The target is a transposase IS200-like domain-containing protein from Muribaculaceae, and the sequence used here may be just one domain of it. The site combines strands, their neighbouring loops and a helical surface, offering aromatic side chains among many histidines and charged groups.

Target sequence: MKRRLYHICYTSHLEVFCRSYKDYCMMFNCIAQAMLKTQSNLLAYSIMSTHVHIICECFSPSDLVKRIRSSYVQMFNYRYCRRGSLGEESFFCDSLEGRRHVTTAISYVVRNPLHHEVCANPYAYPFSSIGQYFRDCRKKNKTS

The binder is an antibody Fv, which starts as: VH: QVQLKESGPGLVAPSQSLSITCTVSGFPLTRFILNWVRQPPGKGLEWLGMINTDGSTSYNSALKSRLSISKDNSKSQVFLKMNSLHTDDTARYYCARVYYIALGYWGQGTTLTVSS VL: DIQMTQSPASLSASVGETVTITCRASGNIFSLLAWYQQKQGKSPQLLVYYADRLLDGVPSRFSGSGSGTQYSLKINSLQPEDFGSYYCQHSYGTRFTFGGGTKLEIK

The predicted pose of the binder on its target:
């Protein structure tokens, strides 16, 4: 069984995923925990109020997305006293073929949504680390 | 080398059902999304739906009640089924594979004529 | 579903002219926008992805631009092989929705 590179996007249809800054942090924590549990490597991500992009190396993008969404919806429902699913059932997935495909997808994910919301390109493998993101997120909070 | 080829019945009577097969090669269906698109004669492209790596599907809202997309990963085949055919369903039917979150690879298409 | 409004529906131009085709989305598609060329009797071919990136092998006289809800395809110095139909398509929200198309004809 081999990890493969993917560009994953999942969206909300009628409701936003993130209503406040804390929700963005909760979403990232769900992503980070799912990466650890599935032995996946996070290369880049962006979290916007209506959708999430992830560039990663994983065994199964569907298993990864299921874990992230299940844990996030549980926390979201608890926080806002709500029930039921959140967002569209399916997700978008693009299998990344080669270095140029990967770097172009990372550029899109980091560049396009970066100026709108809490967005970071955490260096995981080989480019970012989950620990660095937590420190960067807290620094941004304190300066605001 | 990525290849996609559609095959279907060609001619079908109204109210019957359509079944079209897309046979792919050069990539595994376990890692790539496949899409169905149709084009009525002289008209534009209409997206029908897609099947994800895990078998989950997404459909054009206007046609959702009549469509079913499935696949057999071991045979490298994706299936489009459409019920309750009308003459308006006459079109060329394509399957297409995602590349850069766009439809980068297309089959040559197969024509379906719905006529009595 | 997010709808795509493509204009113009048809366009006549001479070789050497510059033309622009536009697409408007009914909601933000975050530059998940592609452009396709379709020659008579052929399958569509991808030209532009992520709104402004050219697929390898596409001539540099093609360029895509836009963000949010407004997008354009520009073709500089039209060549005889550029005549045909053009389609935009968004891929936001597990949907792949096409615009109505633009038929580009020789004057």

Numbering runs sequentially along each chain rather than following an antibody convention. All structures and binding changes here are computed, and none has been checked by experiment.

The heavy chain mainly covers the target's Ser90 to Glu97, while the light chain lies along the helical stretch from Arg100 to His116 and reaches across to His51 and Phe92. Each mutant is built on the baseline, the best design so far, and compared with it.

Heavy-chain Arg97→Gly is predicted to weaken binding greatly. This CDR-H3 arginine forms a salt bridge with the target's Glu97, and the mutant cannot be placed reliably on the target. Glycine removes the charge and frees the backbone, so either lost pairing or a looser loop could be responsible. The starting design remains the baseline.

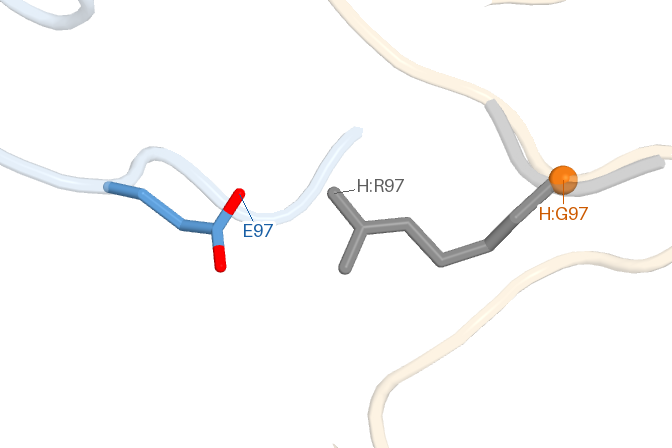
Heavy-chain Arg97→Gly overlaid on the baseline pose near target Glu97, with the old side chain gray, the new one orange and target residues blue. Only one of the repeated predictions is pictured each time, with dashes for its possible hydrogen bonds; the text counts only contacts that most of the models share.

With heavy-chain Ile33→Val/Tyr99→Arg, predicted binding falls sharply. Ile33 in CDR-H1 rests against the target's Phe92 and Cys93, whereas the shorter valine only grazes Cys93. In CDR-H3, Tyr99 lies against the target's His101, and arginine makes just glancing contact with it and Asp94. Both positions lose packing, so the cost cannot be assigned to one, and neither edit is kept.

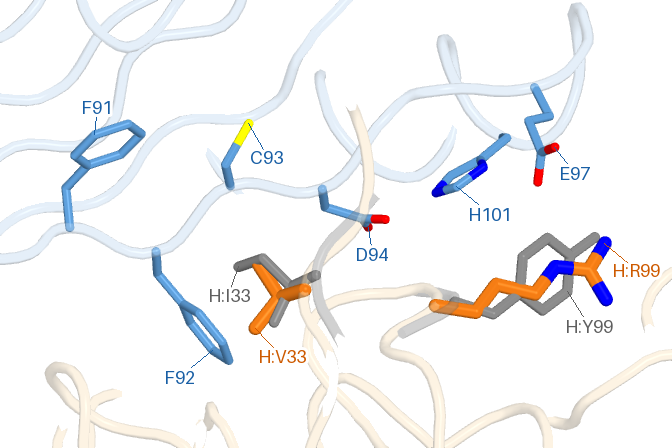
Heavy-chain Ile33→Val/Tyr99→Arg with target Phe92, Cys93, Asp94 and His101.

Heavy-chain Asn52→Leu makes for much weaker predicted binding. The CDR-H2 asparagine hydrogen-bonds to the target's Ser90 and the backbone of Phe91, and also nestles against Phe91. Leucine is similar in size but cannot make those bonds, which probably explains why no dependable pose emerges. Asn52 stays.

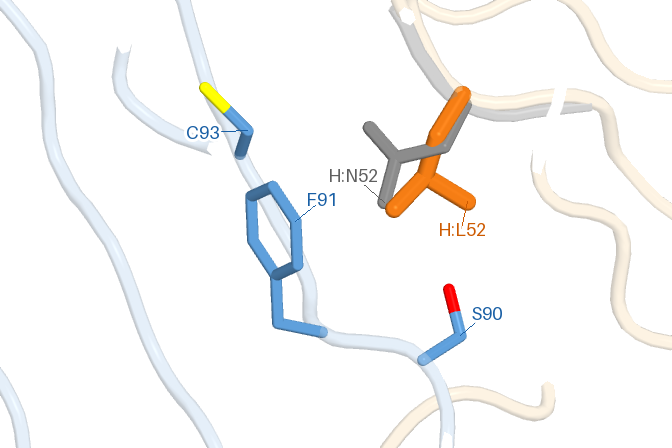
Heavy-chain Asn52→Leu overlaid on the baseline pose beside target Ser90, Phe91 and Cys93.

Light-chain Ser31→Asp/Ser91→Thr is predicted to strengthen binding. Ser31 in CDR-L1 only brushes the target's Tyr108, while aspartate forms a salt bridge with Arg111 and contacts His115. Position 91 in CDR-L3 has no lasting target contact as either residue, though nearby light-chain Thr94 settles against the target's Glu88. Better engagement of the polar patch around Arg111 and His115 is a plausible cause, but the edits are not separated. Both enter the baseline.

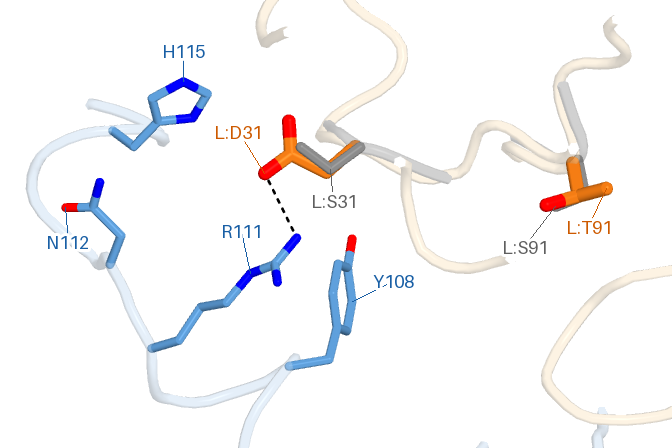
Light-chain Ser31→Asp/Ser91→Thr with target Tyr108, Arg111, Asn112 and His115.

Pairing heavy-chain Tyr100→Arg with light-chain Tyr92→Ser brings a large predicted loss of binding. Heavy-chain Tyr100 sits against the target's His101 and Thr104, its backbone bonded to Asp94. Light-chain Tyr92 covers the target's Thr11, His13 and His51 and hydrogen-bonds to Thr50 and His51. The mutant has no trustworthy pose and is dropped. Removing an aromatic ring from each CDR3 is a likely cause, though their shares are unknown.

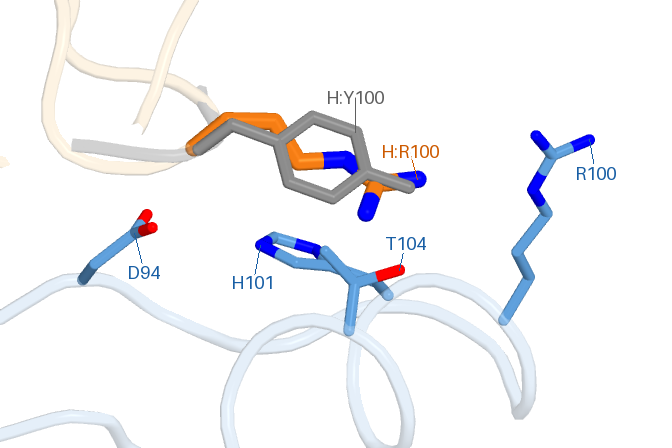
Heavy-chain Tyr100→Arg with target Asp94, Arg100, His101 and Thr104.

Heavy-chain Met50→Val is expected to weaken binding. This CDR-H2 methionine only skims the target's Ser90 and Phe91, and valine makes no consistent contact. Elsewhere, heavy-chain Ile33 loses the target's Cys93, and light-chain Thr94 loses a backbone hydrogen bond to Glu88. The long side chain may therefore support its neighbours in a way that a short, branched one cannot. Met50 is retained.

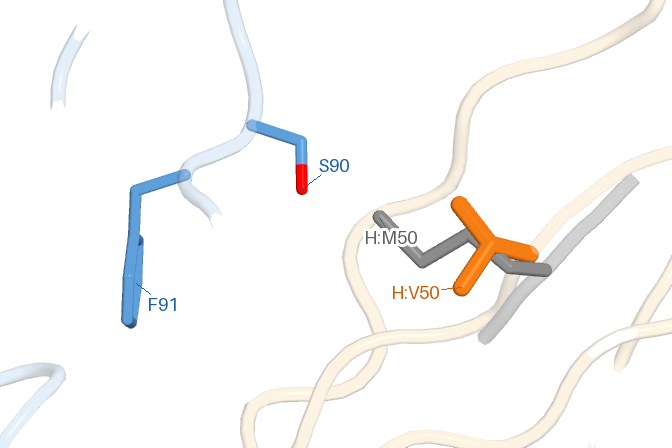
Heavy-chain Met50→Val with target Ser90 and Phe91.

Heavy-chain Phe32→Tyr/Thr57→Leu leaves predicted binding essentially unchanged. In CDR-H1, tyrosine preserves the ring's contact with the target's Ser95 and Glu97 and adds a hydrogen bond to Glu97, while heavy-chain Arg31 gains a backbone bond to Ser95. Position 57 in CDR-H2 hardly reaches the target's Ser90 either way. The new bonds may merely replace bonds to water, and the baseline stands.

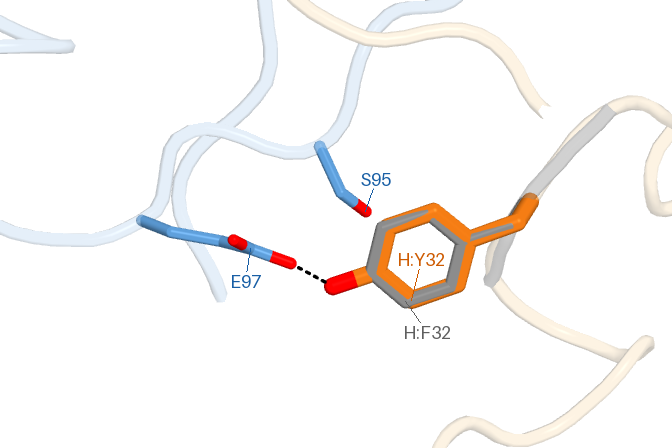
Heavy-chain Phe32→Tyr with target Ser95 and Glu97.

Heavy-chain Ser56→Leu with light-chain Phe30→Leu is predicted to weaken binding severely. In CDR-H2, leucine trades the serine's hydrogen bond to the target's Ser90 for simple contact. Heavy-chain Asn52 also loses its hold on Phe91, and heavy-chain Arg31 its bond to Ser95. In CDR-L1, leucine keeps the contact with the target's His51 and the backbone bond to Tyr108, but gives up Met48 and His116. Either the disturbed polar network or the reduced packing could account for the loss, and both edits are discarded.

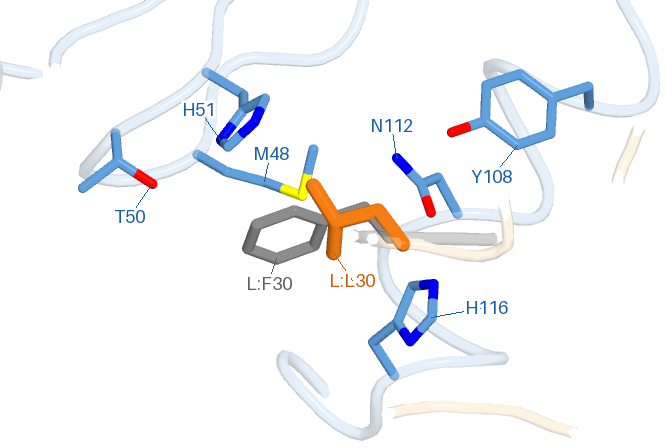
Light-chain Phe30→Leu with target Met48, His51, Tyr108 and His116.

Predicted binding weakens with light-chain Tyr92→Thr. Threonine only grazes the target's Cys9 and Thr11, giving up the ring's packing and its hydrogen bonds to Thr50 and His51. Heavy-chain Ile101 also slips from the target's Asp94, and light-chain Thr94 loses its backbone bond to Glu88. A hydroxyl alone seems insufficient without a ring to carry it out to the target, which fits the earlier serine mutant too. Tyr92 stays.

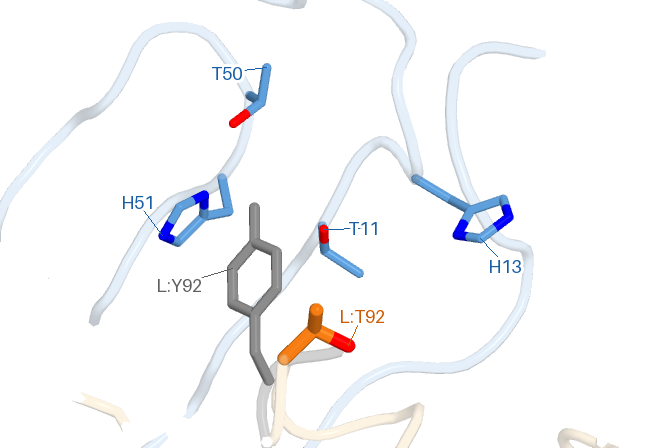
Light-chain Tyr92→Thr with target Thr11, His13, Thr50 and His51.

Light-chain Phe30→Met makes little difference to predicted binding. Methionine loses the target's Met48 but keeps His51, His116 and the backbone bond to Tyr108. An aromatic ring thus looks dispensable here if the side chain is long enough. Leucine failed to reach His116, although its companion edit clouds that comparison. The baseline keeps phenylalanine.

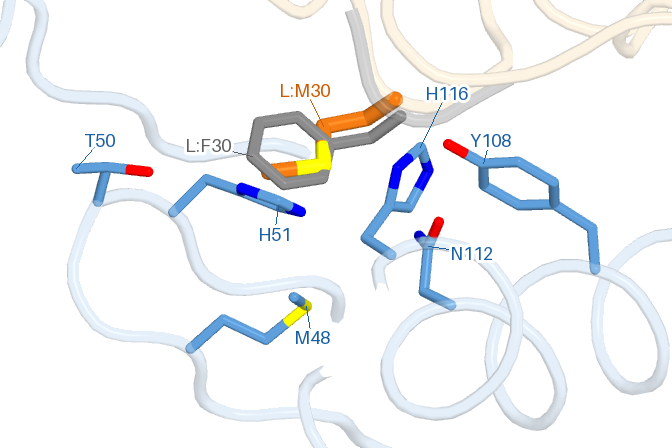
Light-chain Phe30→Met with target Met48, His51, Tyr108 and His116.

For heavy-chain Tyr99→Arg with light-chain Asp31→Ser, the prediction is far weaker binding. The edits remove the ring beside the target's His101 and the carboxylate paired with Arg111, next to His115, and the resulting pose is too uncertain to read. Serine was compatible with a defined interface in the starting design, so suspicion falls on the arginine, now seen in a second badly weakened mutant, though never alone. Neither edit carries forward.

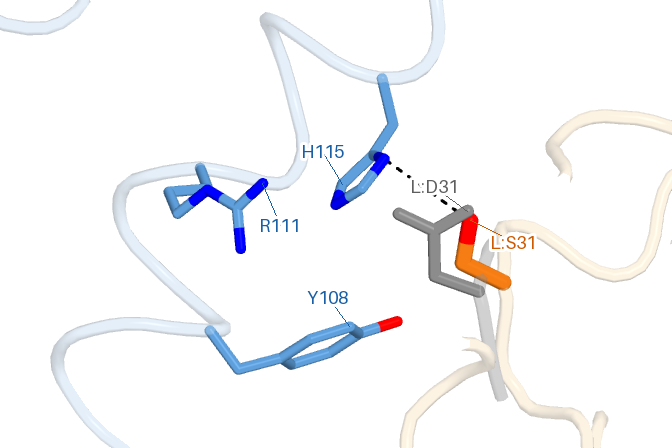
Light-chain Asp31→Ser with target Tyr108, Arg111 and His115.

Heavy-chain Thr53→Glu with light-chain Tyr49→Trp causes a steep drop in predicted binding. Thr53 in CDR-H2 lightly touches the target's Pro61 and Phe91, and the framework residue Tyr49 leans on Thr104. With no reliable pose, the contacts do not explain the result. A charge beside nonpolar groups or crowding by the larger ring are both possible, and the baseline is unchanged.

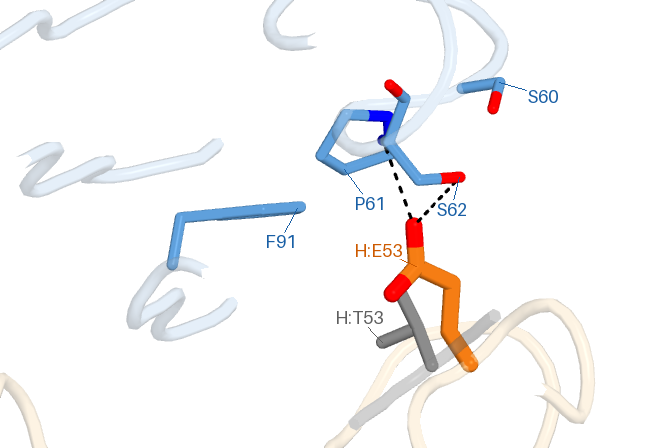
Heavy-chain Thr53→Glu with target Ser60, Pro61, Ser62 and Phe91.

Heavy-chain Ile33→Leu with light-chain Tyr50→Lys is predicted to weaken binding substantially. Leucine changes the branching of the side chain that fits against the target's Phe92 and Cys93. Tyr50 in CDR-L2 spreads over the target's Thr104, Ala105 and Tyr108, with a backbone bond to Arg111, and lysine would replace that broad ring with a positive charge near an arginine. The mutant finds no convincing pose, either edit may contribute, and both are set aside.

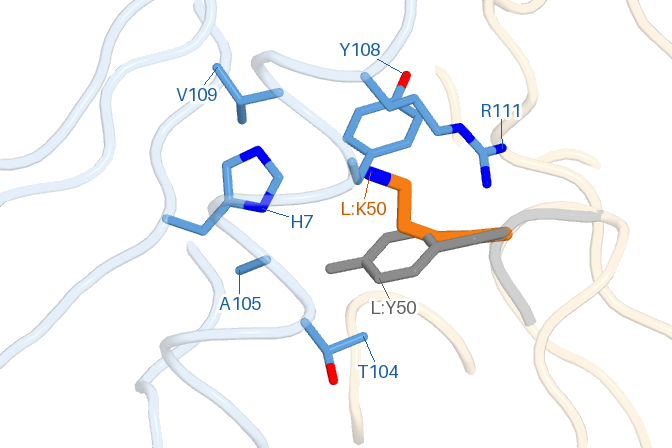
Light-chain Tyr50→Lys overlaid on the baseline pose near target Thr104, Ala105, Tyr108 and Arg111.

Heavy-chain Ile101→Met strengthens predicted binding. The CDR-H3 isoleucine contacts the target's His7, Phe92 and Asp94, with a backbone hydrogen bond to Asp94. Methionine keeps all of this and adds Cys93, while light-chain Thr91 now meets Phe92. A longer, unbranched side chain probably moulds better to the strand surface. This mutant becomes the baseline.

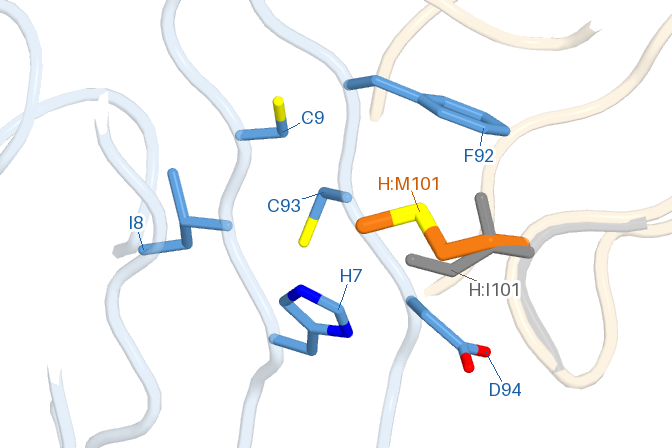
Heavy-chain Ile101→Met with target His7, Phe92, Cys93 and Asp94.

Light-chain Asp31→Asn is about neutral for predicted binding. In the current baseline, aspartate pairs with the target's Arg111 and hydrogen-bonds to His115. Asparagine keeps that hydrogen bond and lies against His115, but the salt bridge goes, as do the links from light-chain Tyr50 and Asp52 to Arg111. The negative charge therefore seems optional, and reaching His115 may be what counts. Asp31 remains.

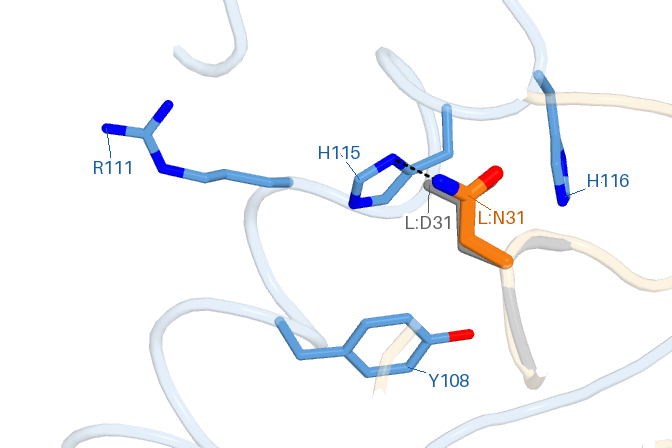
Light-chain Asp31→Asn with target Tyr108, Arg111, His115 and His116.

Binding is predicted to be far weaker with heavy-chain Asn52→Val and light-chain Asp56→Asn. Valine cannot supply the hydrogen bonds to the target's Ser90 and Phe91, and asparagine removes the CDR-L2 charge that pairs with Arg100. No well-defined pose results. Given the effect of leucine alone at heavy-chain position 52, valine could be enough to explain this, leaving the value of the salt bridge unresolved. The mutant is not kept.

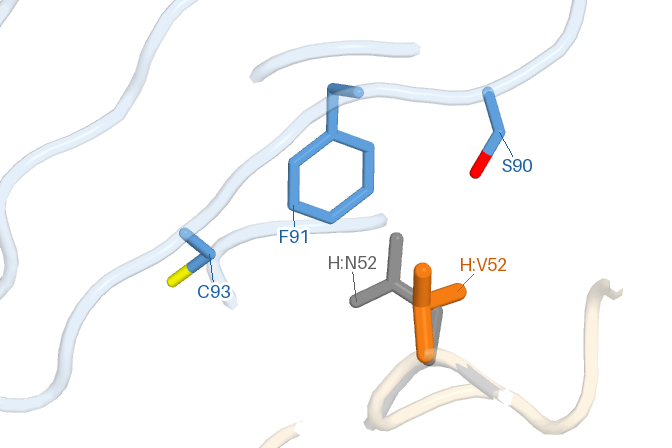
Heavy-chain Asn52→Val overlaid on the baseline pose beside target Ser90, Phe91 and Cys93.

Heavy-chain Arg31→Ser/Tyr99→His holds predicted binding roughly level. Arg31 in CDR-H1 hydrogen-bonds to the target's Ser95 but sits close to the like charge of Arg4, whereas serine touches and hydrogen-bonds to Arg4 and Tyr6. His99 only brushes the target's Asp94, Glu97 and His101, and the bonds from heavy-chain Ser56 to Ser90 and light-chain Tyr92 to Thr50 disappear. Gains and losses may cancel, or both edits may be mild. The baseline stays as it is.

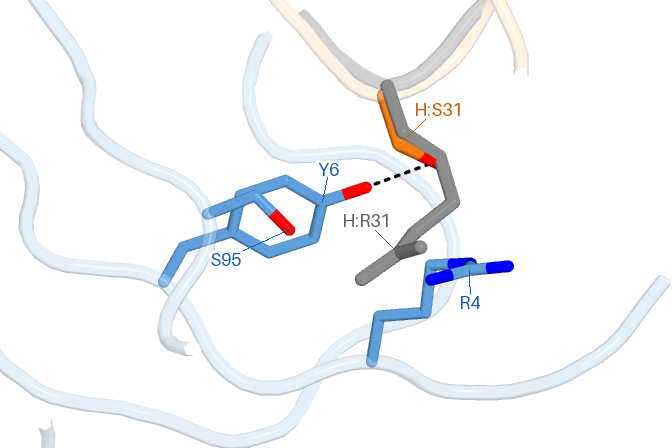
Heavy-chain Arg31→Ser with target Arg4, Tyr6 and Ser95.

The best design overall carries light-chain Ser31→Asp/Ser91→Thr and heavy-chain Ile101→Met. It is predicted to bind far more strongly than the starting design, and its interface is modelled with confidence.

Final sequence: VH: QVQLKESGPGLVAPSQSLSITCTVSGFPLTRFILNWVRQPPGKGLEWLGMINTDGSTSYNSALKSRLSISKDNSKSQVFLKMNSLHTDDTARYYCARVYYMALGYWGQGTTLTVSS VL: DIQMTQSPASLSASVGETVTITCRASGNIFDLLAWYQQKQGKSPQLLVYYADRLLDGVPSRFSGSGSGTQYSLKINSLQPEDFGSYYCQHTYGTRFTFGGGTKLEIK

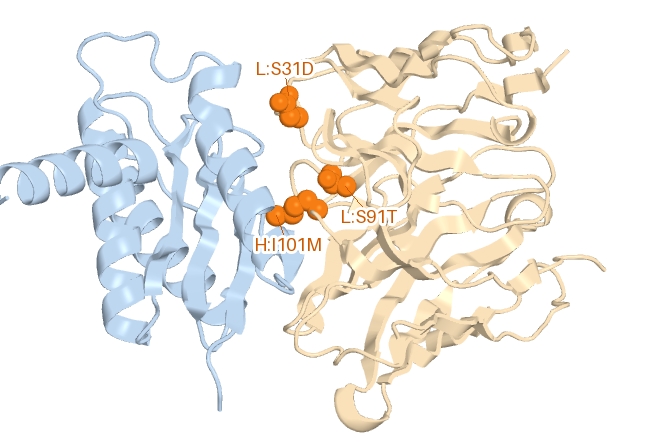
The whole final complex, with the target pale blue, the binder pale orange and side chains that differ from the start as orange spheres.

For this target, the predictions favor flexible nonpolar packing against the Phe92 strand, with specific polar contacts on either side. Single edits give the firmest guidance: methionine at heavy-chain 101 to cover the target's Phe92 and Cys93, asparagine at heavy-chain 52 for Ser90 and the Phe91 backbone, and arginine at heavy-chain 97 opposite Glu97. They also favor tyrosine at light-chain 92 for the target's Thr50 and His51, and a supporting methionine at heavy-chain 50. Light-chain 30 accepts phenylalanine or methionine against the target's His51 and His116, and light-chain 31 takes aspartate or asparagine within reach of His115.

On the weaker evidence of paired edits, the predictions favor keeping heavy-chain Ile33, Ser56 and Tyr100 and light-chain Tyr50, and avoiding arginine at heavy-chain 99. The clearest things to avoid are nonpolar replacements for heavy-chain Asn52, glycine at heavy-chain 97, and short side chains at heavy-chain 50 or light-chain 92. An extra hydrogen bond or salt bridge does not by itself assure stronger predicted binding.